Client: The target is an HdeA/HdeB family protein.

Target sequence: MKRLIPLLLLLVVPPAFAEEQSAWQQQKCALYADAWSRALETVGPDDINYNFLASNENFIASGCMESAGICPRSNRERDIADLLTMVLMNEGAASTFAPFRC

Starting nanobody sequence: QLQLVETGGGLVKPGGSLRLSCVVSGFTVSLYLMAWVRQAPGKELEWVSSIFSFLGSIYYEDSVKGRFTISTDNAKNTLYLQMSSLKPEDTAVYYCARGLSFLPGSISALAHWGQGTQVTVSS

The two are predicted to dock like this:
Amino acid sequence: MKRLIPLLLLLVVPPAFAEEQSAWQQQKCALYADAWSRALETVGPDDINYNFLASNENFIASGCMESAGICPRSNRERDIADLLTMVLMNEGAASTFAPFRC
Amino acid sequence: QLQLVETGGGLVKPGGSLRLSCVVSGFTVSLYLMAWVRQAPGKELEWVSSIFSFLGSIYYEDSVKGRFTISTDNAKNTLYLQMSSLKPEDTAVYYCARGLSFLPGSISALAHWGQGTQVTVSS
């Protein structure tokens, strides 16, 4: 009985459970992605380096699992980094969830 | 290189209006919690109002609700305080400041202050 239920869960839930992303992790990443998109719309594309853009997009695409660090260098990049960190902390995430470090 | 500069203070009669401006350079005003704080002669700092434009959040101290309006203009990177129905009790130096965190109403959570602008409400 109990052992058949785990086998049925494996059929319904793909092998990605070995790379499990908690519901809280998924929620944090959704908040990050939403704030990222809105921040870019707010400030426009000026003064944002391609590496900063690509690193953020790659971070989000990984489910916010990558930890290579994203270094904001321009004033606009620092503003976005501060905002994303503050928005996440306002929703209860640790400040270390955000990937910003030099 | 962060700079906040308040202007628009002056002498005004009771019931009058003033608009304070805080011109910001070095950061984008709409992406931070911004605040107005005042200090009346011989008194402690008093929080007046805060805005976090990105989240659409606006907060007022009770004695100014309905009389003061906080706003931002992202194109000019400027914070405003529109003051109406001014009273002698509103006489103070008014400062703008940037929040370190999302704690509206907290003075201790503010950093990067302007130099202030004097508002005097007198007959």

Consultant: All the structures and binding effects we discuss are computed, not measured in a laboratory.

Client: Numbering each chain sequentially, what does T28K do to the nanobody?

Consultant: Thr28 in CDR1 hydrogen-bonds to the target's Asp79 through both backbone and side chain. The mutant ranks worse than the starting design, which stays the incumbent. No reliable binding pose emerges, but lysine probably cannot replace the bond made by threonine's hydroxyl.

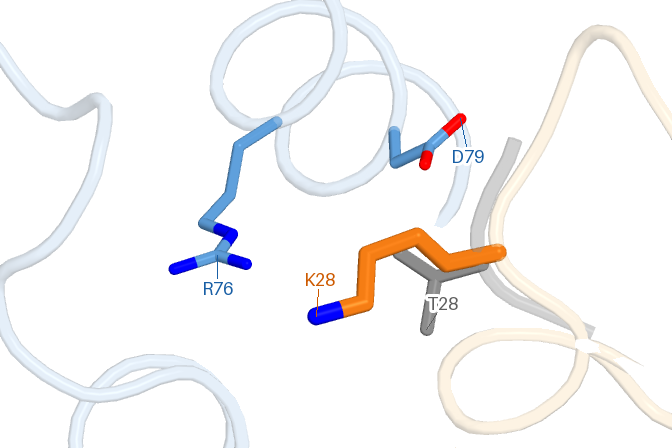
T28K near target Arg76 and Asp79, with the old side chain gray, the new one orange and target residues blue. Throughout, dashed lines are the polar contacts of just the one model drawn; the discussion ignores those that don't recur across predictions.

Client: What about F27N/Y32D?

Consultant: Both sit in CDR1. Phe27 only grazes the target's Asp79, while Tyr32 lies against target Asp79 and Asp82 and hydrogen-bonds to both. Predicted affinity falls. The pose is uncertain, and although an aspartate would plausibly be repelled by those acids, either mutation could contribute.

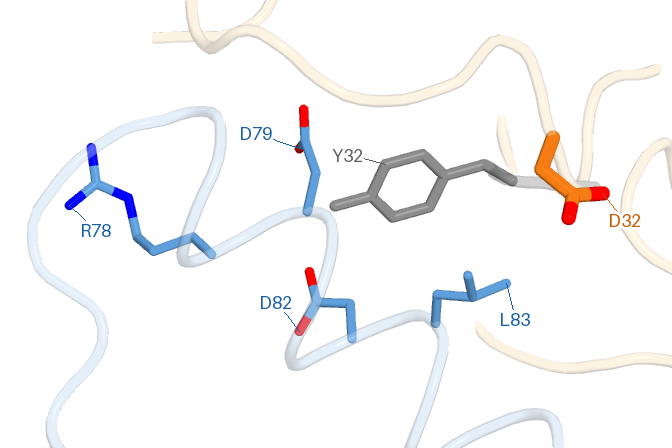
Y32D, laid onto the earlier design's pose, with target Arg78, Asp79, Asp82 and Leu83.

Client: And F102S, in CDR3?

Consultant: Phe102 rests on the target's Met86 and Asn90. The mutant is expected to be a weaker binder. It cannot be placed with confidence, and serine is probably too small and polar to cover that patch.

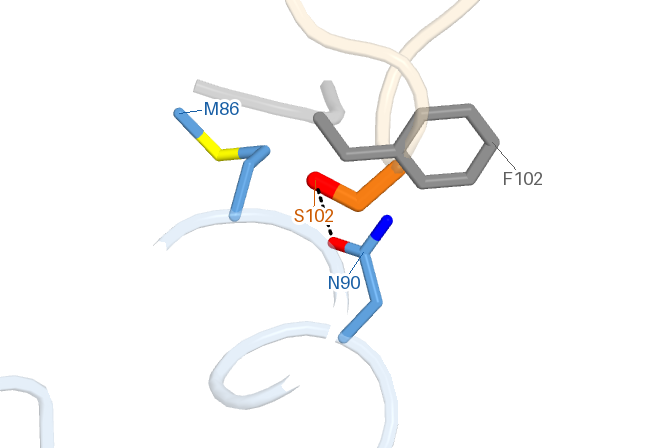
F102S beside target Met86 and Asn90.

Client: How does Y32F/F52M fare?

Consultant: Tyr32 bonds to the target's Asp79 and Asp82, and Phe52 in CDR2 contacts target Leu83 and Met86. The pair is predicted to be damaging, and leaves no dependable pose. Losing the tyrosine hydroxyl or the ring at position 52 could explain it, but this mutant cannot separate the two.

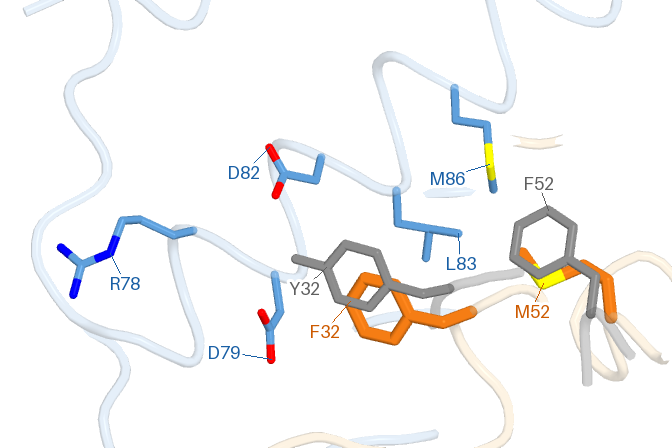
Y32F/F52M with target Asp79, Asp82, Leu83 and Met86.

Client: What happens with F54Q?

Consultant: Phe54 in CDR2 nestles among the target's Ala35, Arg38, Ala39, Leu83 and Val87, with a backbone hydrogen bond to Arg38. The mutant is a poorer predicted binder. Its contacts are unresolved, but a polar amide seems ill suited to this largely nonpolar helical surface.

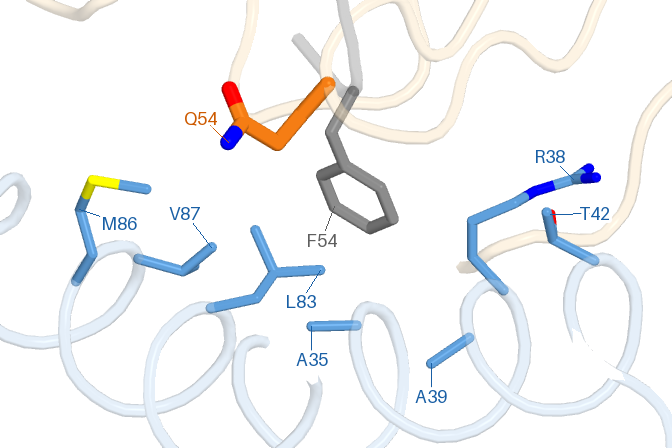
F54Q among target Ala35, Arg38, Ala39, Leu83 and Val87.

Client: What does Y32K do?

Consultant: It replaces the tyrosine that meets the target's Asp79 and Asp82, and predicted affinity drops. No clear pose results. I infer that an opposite charge is no substitute for a ring that packs against those acids while donating a hydrogen bond.

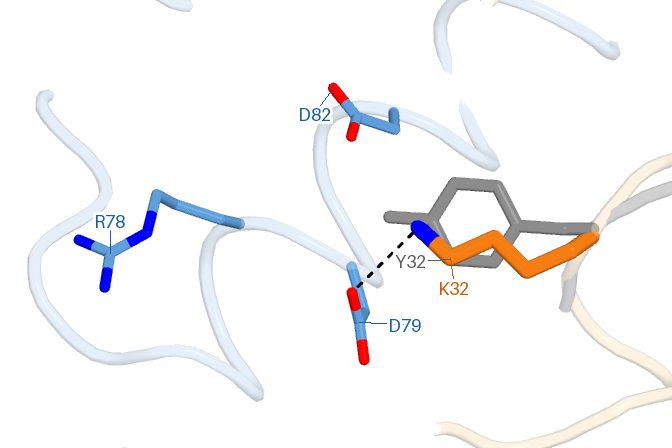
Y32K with target Arg78, Asp79 and Asp82.

Client: How about L31T?

Consultant: Leu31 in CDR1 leans on the target's Asp79 and Leu83. This mutant ranks worse. Its placement is unreliable, though the shorter, more polar threonine probably fills the space less well.

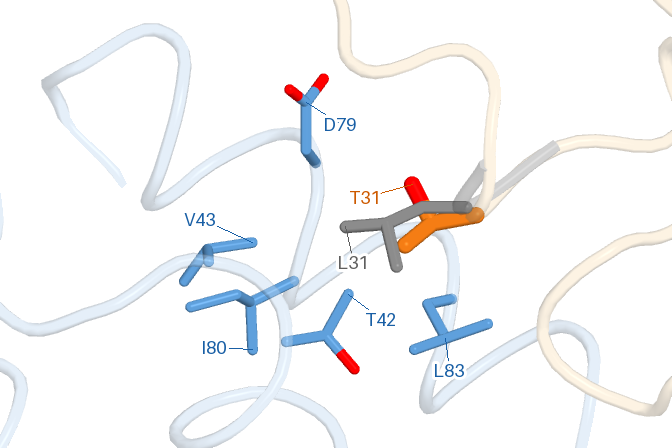
L31T, laid onto the earlier design's pose, with target Val43, Asp79, Ile80 and Leu83.

Client: And F102M?

Consultant: Phe102 covers the target's Met86 and Asn90. With methionine, predicted affinity rises, and this mutant becomes the incumbent. Met102 keeps both contacts and adds target Val87, perhaps because a flexible nonpolar chain follows the helix better than a rigid ring. Elsewhere, binder Tyr32 gains target Met86, while binder Leu31, Phe52 and Phe54 lose target Leu83, Met86 and Val87, respectively.

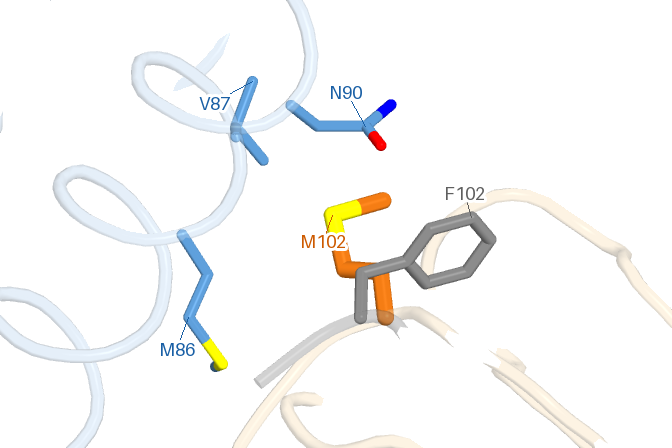
F102M beside target Met86, Val87 and Asn90.

Client: With Met102 carried forward, what does L31I do?

Consultant: In this incumbent, Leu31 touches the target's Val43, Asp79 and Ile80. The mutation is predicted to be damaging. Ile31 sits against target Asp79 and Leu83, binder Thr28 loses its hydrogen bonds to Asp79, and binder Phe54 trades target Ala39 for Val87. Isoleucine and threonine both branch next to the backbone, a shape that may seat CDR1 less well than leucine does.

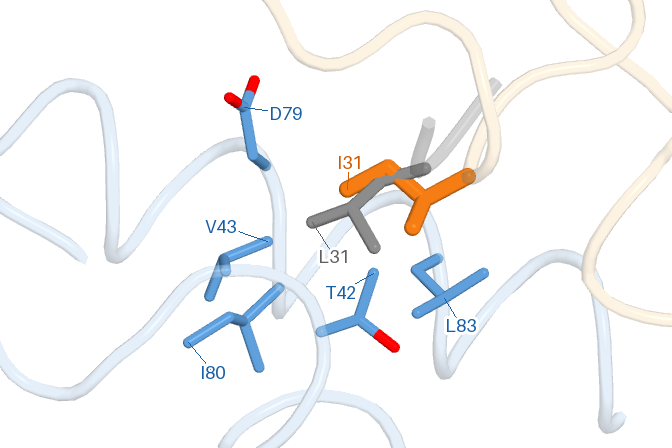
L31I with target Val43, Asp79, Ile80 and Leu83.

Client: What about F27N by itself?

Consultant: Phe27 makes only glancing contact with the target's Asp79. The mutant is expected to be a weaker binder, even though Asn27 now lies against Asp79 and hydrogen-bonds to it. The contacts don't explain the loss; possibly the phenylalanine supports the loop's shape.

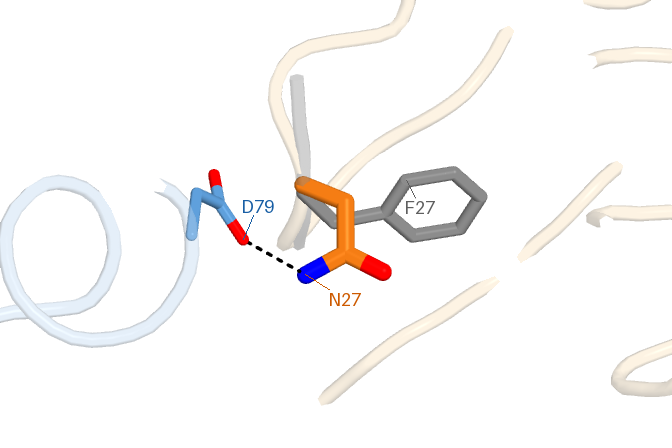
F27N beside target Asp79.

Client: How does Y32R/M102T compare?

Consultant: Tyr32 now contacts the target's Asp79, Asp82 and Met86, and Met102 spans target Met86, Val87 and Asn90. Predicted affinity falls. Arg32 forms a salt bridge with Asp82 but gives up Asp79 and Met86. Thr102 hydrogen-bonds to Asn90 but loses Val87, and binder Leu31 picks up target Thr42. The new polar bonds apparently don't repay what is lost, though neither mutation can be blamed alone.

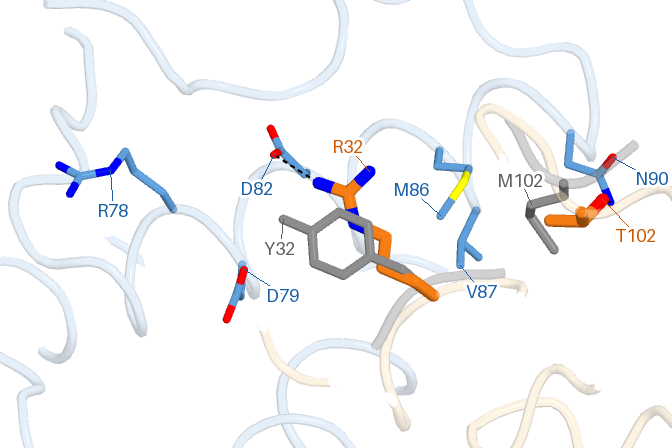
Y32R/M102T with target Asp79, Asp82, Met86, Val87 and Asn90.

Client: What is the prediction for T28R?

Consultant: Thr28 sits against the target's Asp79, with side-chain and backbone hydrogen bonds. Arginine is predicted to be tolerated, ranking about the same, so the incumbent keeps threonine. Arg28 retains the backbone bond but approaches the like charge of target Arg76, while binder Leu31 gains target Thr42. The hydroxyl therefore seems dispensable here. Lysine's poorer result comes in the starting design, so the difference could reflect either the side chain or the background.

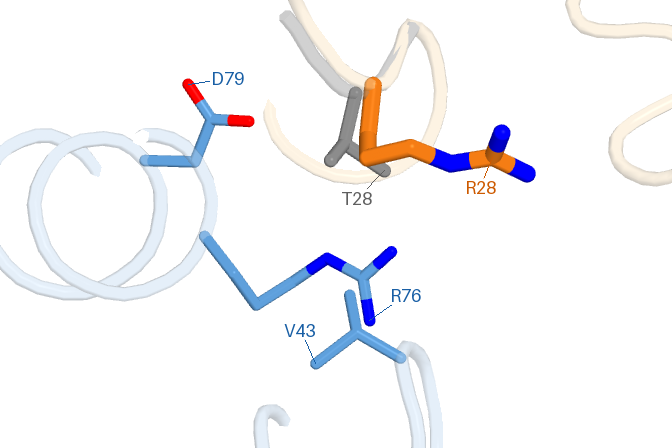
T28R near target Val43, Arg76 and Asp79.

Client: And L31T/L100T?

Consultant: Leu31 meets the target's Val43, Asp79 and Ile80, while Leu100 in CDR3 just brushes target Met86. This is a far poorer predicted binder, with no trustworthy pose. L31T is already unfavorable alone in the starting design, and L100T may add to the cost, but its share is unknown.

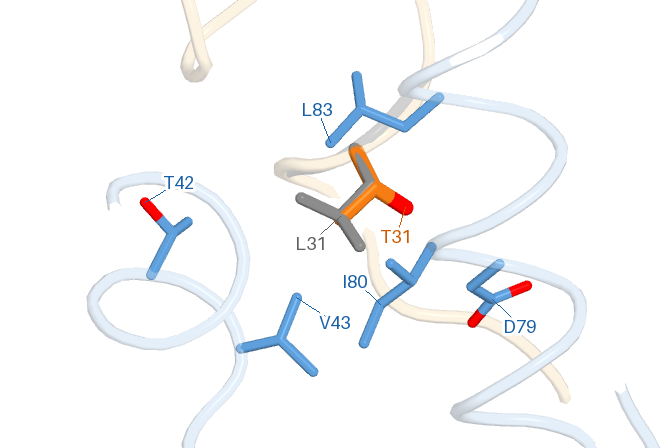
L31T with target Thr42, Val43, Asp79, Ile80 and Leu83.

Client: What does L100Y change?

Consultant: Leu100 has only marginal contact with the target's Met86. The mutant ranks worse. Tyr100 scarcely reaches Met86 either, so the contacts offer no explanation.

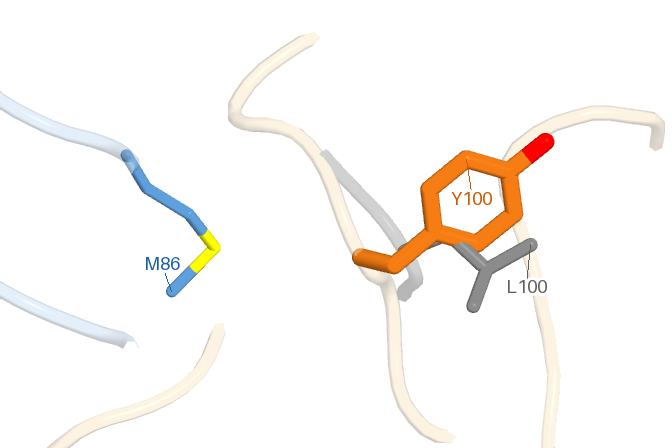
L100Y beside target Met86.

Client: How about G26D/L100G?

Consultant: Gly26 in CDR1 skims the target's Asn75, as Leu100 does target Met86. Together the mutations are predicted to be damaging. Asp26 still hardly meets Asn75, and Gly100 has no persistent target contact. Binder Met102 loses target Val87, while binder Leu31 gains target Thr42. Glycine may loosen CDR3, although its effect is not isolated.

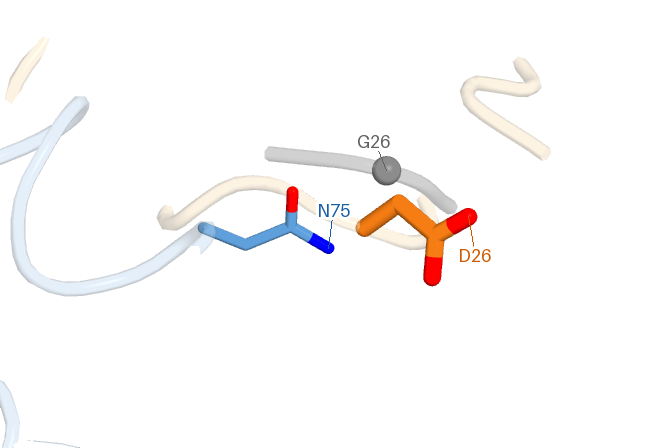
G26D near target Asn75.

Client: What does F54Q do in the design carrying Met102?

Consultant: Here Phe54 contacts the target's Ala35, Arg38, Ala39 and Leu83, keeping its backbone bond to Arg38. Predicted affinity falls sharply, and no convincing pose remains. Glutamine loses in both backgrounds, which suggests that the ring is an anchor bridging these helical stretches.

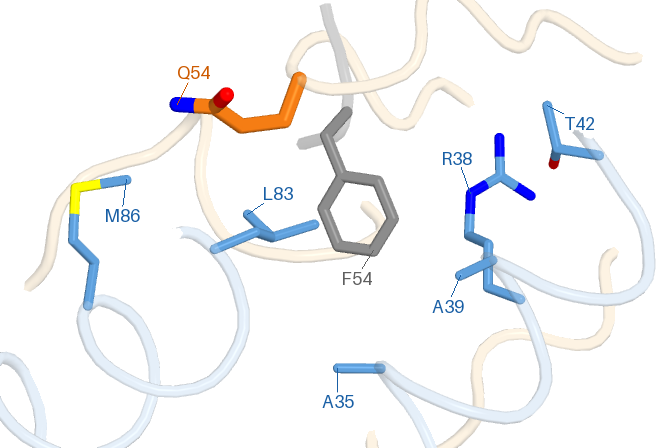
F54Q among target Ala35, Arg38, Ala39 and Leu83.

Client: And its neighbor, with L55F?

Consultant: Leu55 in CDR2 only grazes the target's Arg38. The mutant is expected to be a much stronger binder and becomes the incumbent. Phe55 settles against target Val87. The larger ring probably reaches nonpolar surface that leucine misses, extending the hydrophobic patch beside binder Phe54.

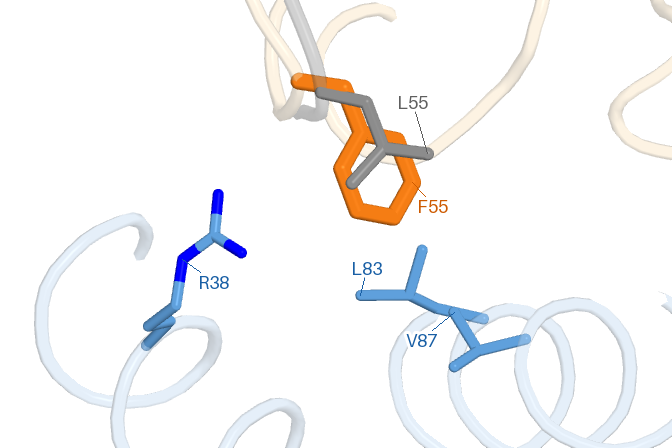
L55F with target Arg38, Leu83 and Val87.

Client: With Phe55 and Met102 in place, what about S108D/A111D?

Consultant: Ser108 and Ala111 lie in CDR3, neither in lasting contact with the target. The pair is predicted to be advantageous, and both mutations join the incumbent. The aspartates make no consistent target contact either, though binder Phe55 gains target Leu83. An indirect effect on loop shape or overall charge is possible, but the contacts don't establish the cause or which mutation matters.

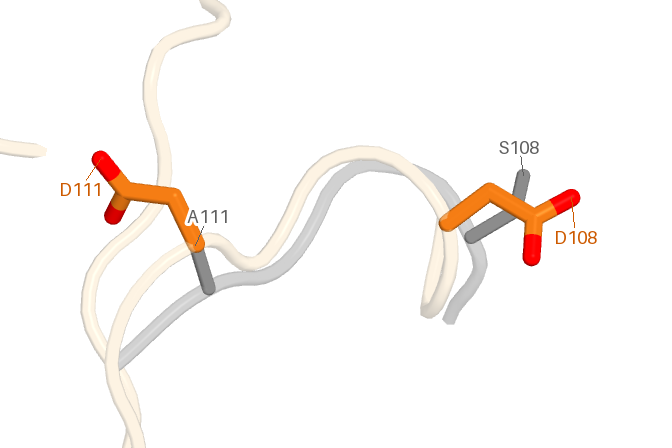
S108D/A111D, with no target residue close enough to be drawn.

Client: What happens with S101L/L103I?

Consultant: In CDR3, Ser101 lightly touches the target's Met86, and Leu103 has no stable target contact. The mutant ranks far worse. Leu101 merely brushes target Met86 and Met89, Ile103 stays unengaged, and binder Phe55 loses target Leu83. Such small changes hardly account for so large a drop; the pair may disturb the loop's conformation.

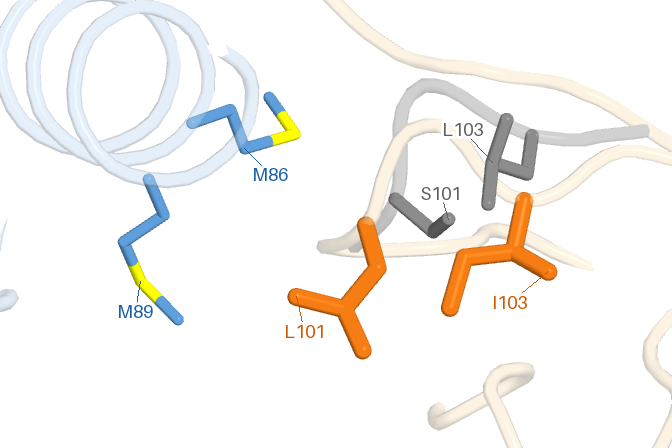
S101L/L103I near target Met86 and Met89.

Client: Which design ranks best overall?

Consultant: The one carrying L55F/F102M/S108D/A111D. It is a far better predicted binder than the starting design, and its interface is modelled with confidence.

Its sequence is: QLQLVETGGGLVKPGGSLRLSCVVSGFTVSLYLMAWVRQAPGKELEWVSSIFSFFGSIYYEDSVKGRFTISTDNAKNTLYLQMSSLKPEDTAVYYCARGLSMLPGSIDALDHWGQGTQVTVSS

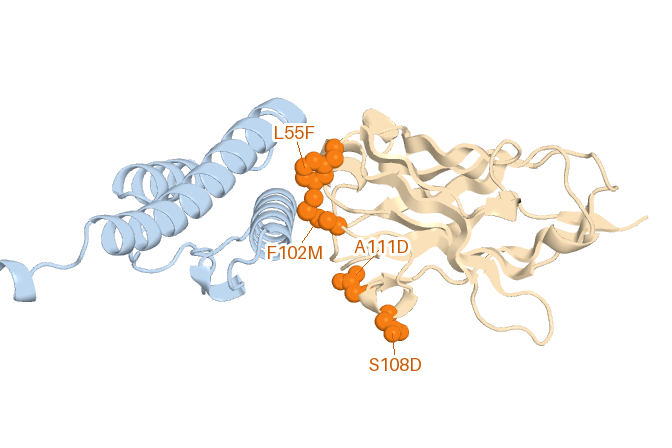
The whole final complex, with the target pale blue, the binder pale orange and the side chains that differ from the start as orange spheres.

Client: So what does this target want from a binder?

Consultant: The predictions favor hydrogen bonds to its acidic patch and nonpolar packing along the adjoining helical surface. In CDR1, Tyr32 bonds to target Asp79 and Asp82 and rests on Met86, while Leu31 fits against target Val43 and Asp79. Binder Thr28 bonds to target Arg76 and Asp79 in the best design, though arginine is tolerated at that position in an earlier one.

In CDR2, they favor aromatic rings. Phe52, Phe54 and Phe55 gather around target Leu83, with Phe54 also covering target Arg38, Ala39 and Thr42. The evidence is clearest for positions 54 and 55, where single mutations have large predicted effects. In CDR3, they favor a flexible, nonpolar Met102 across target Met86, Val87 and Asn90, and keeping Leu100, which ends up against target Asp82. Binder Asp108 and Asp111 are favored as a pair, for unclear reasons.

The predictions argue against polar replacements at binder positions 54 and 102, isoleucine or threonine at 31, and exchanging Tyr32 for a charged residue, even one complementary to the target. They also favor leaving Phe27 and the Ser101 and Leu103 pair alone, since a residue with little target contact is not necessarily free to change.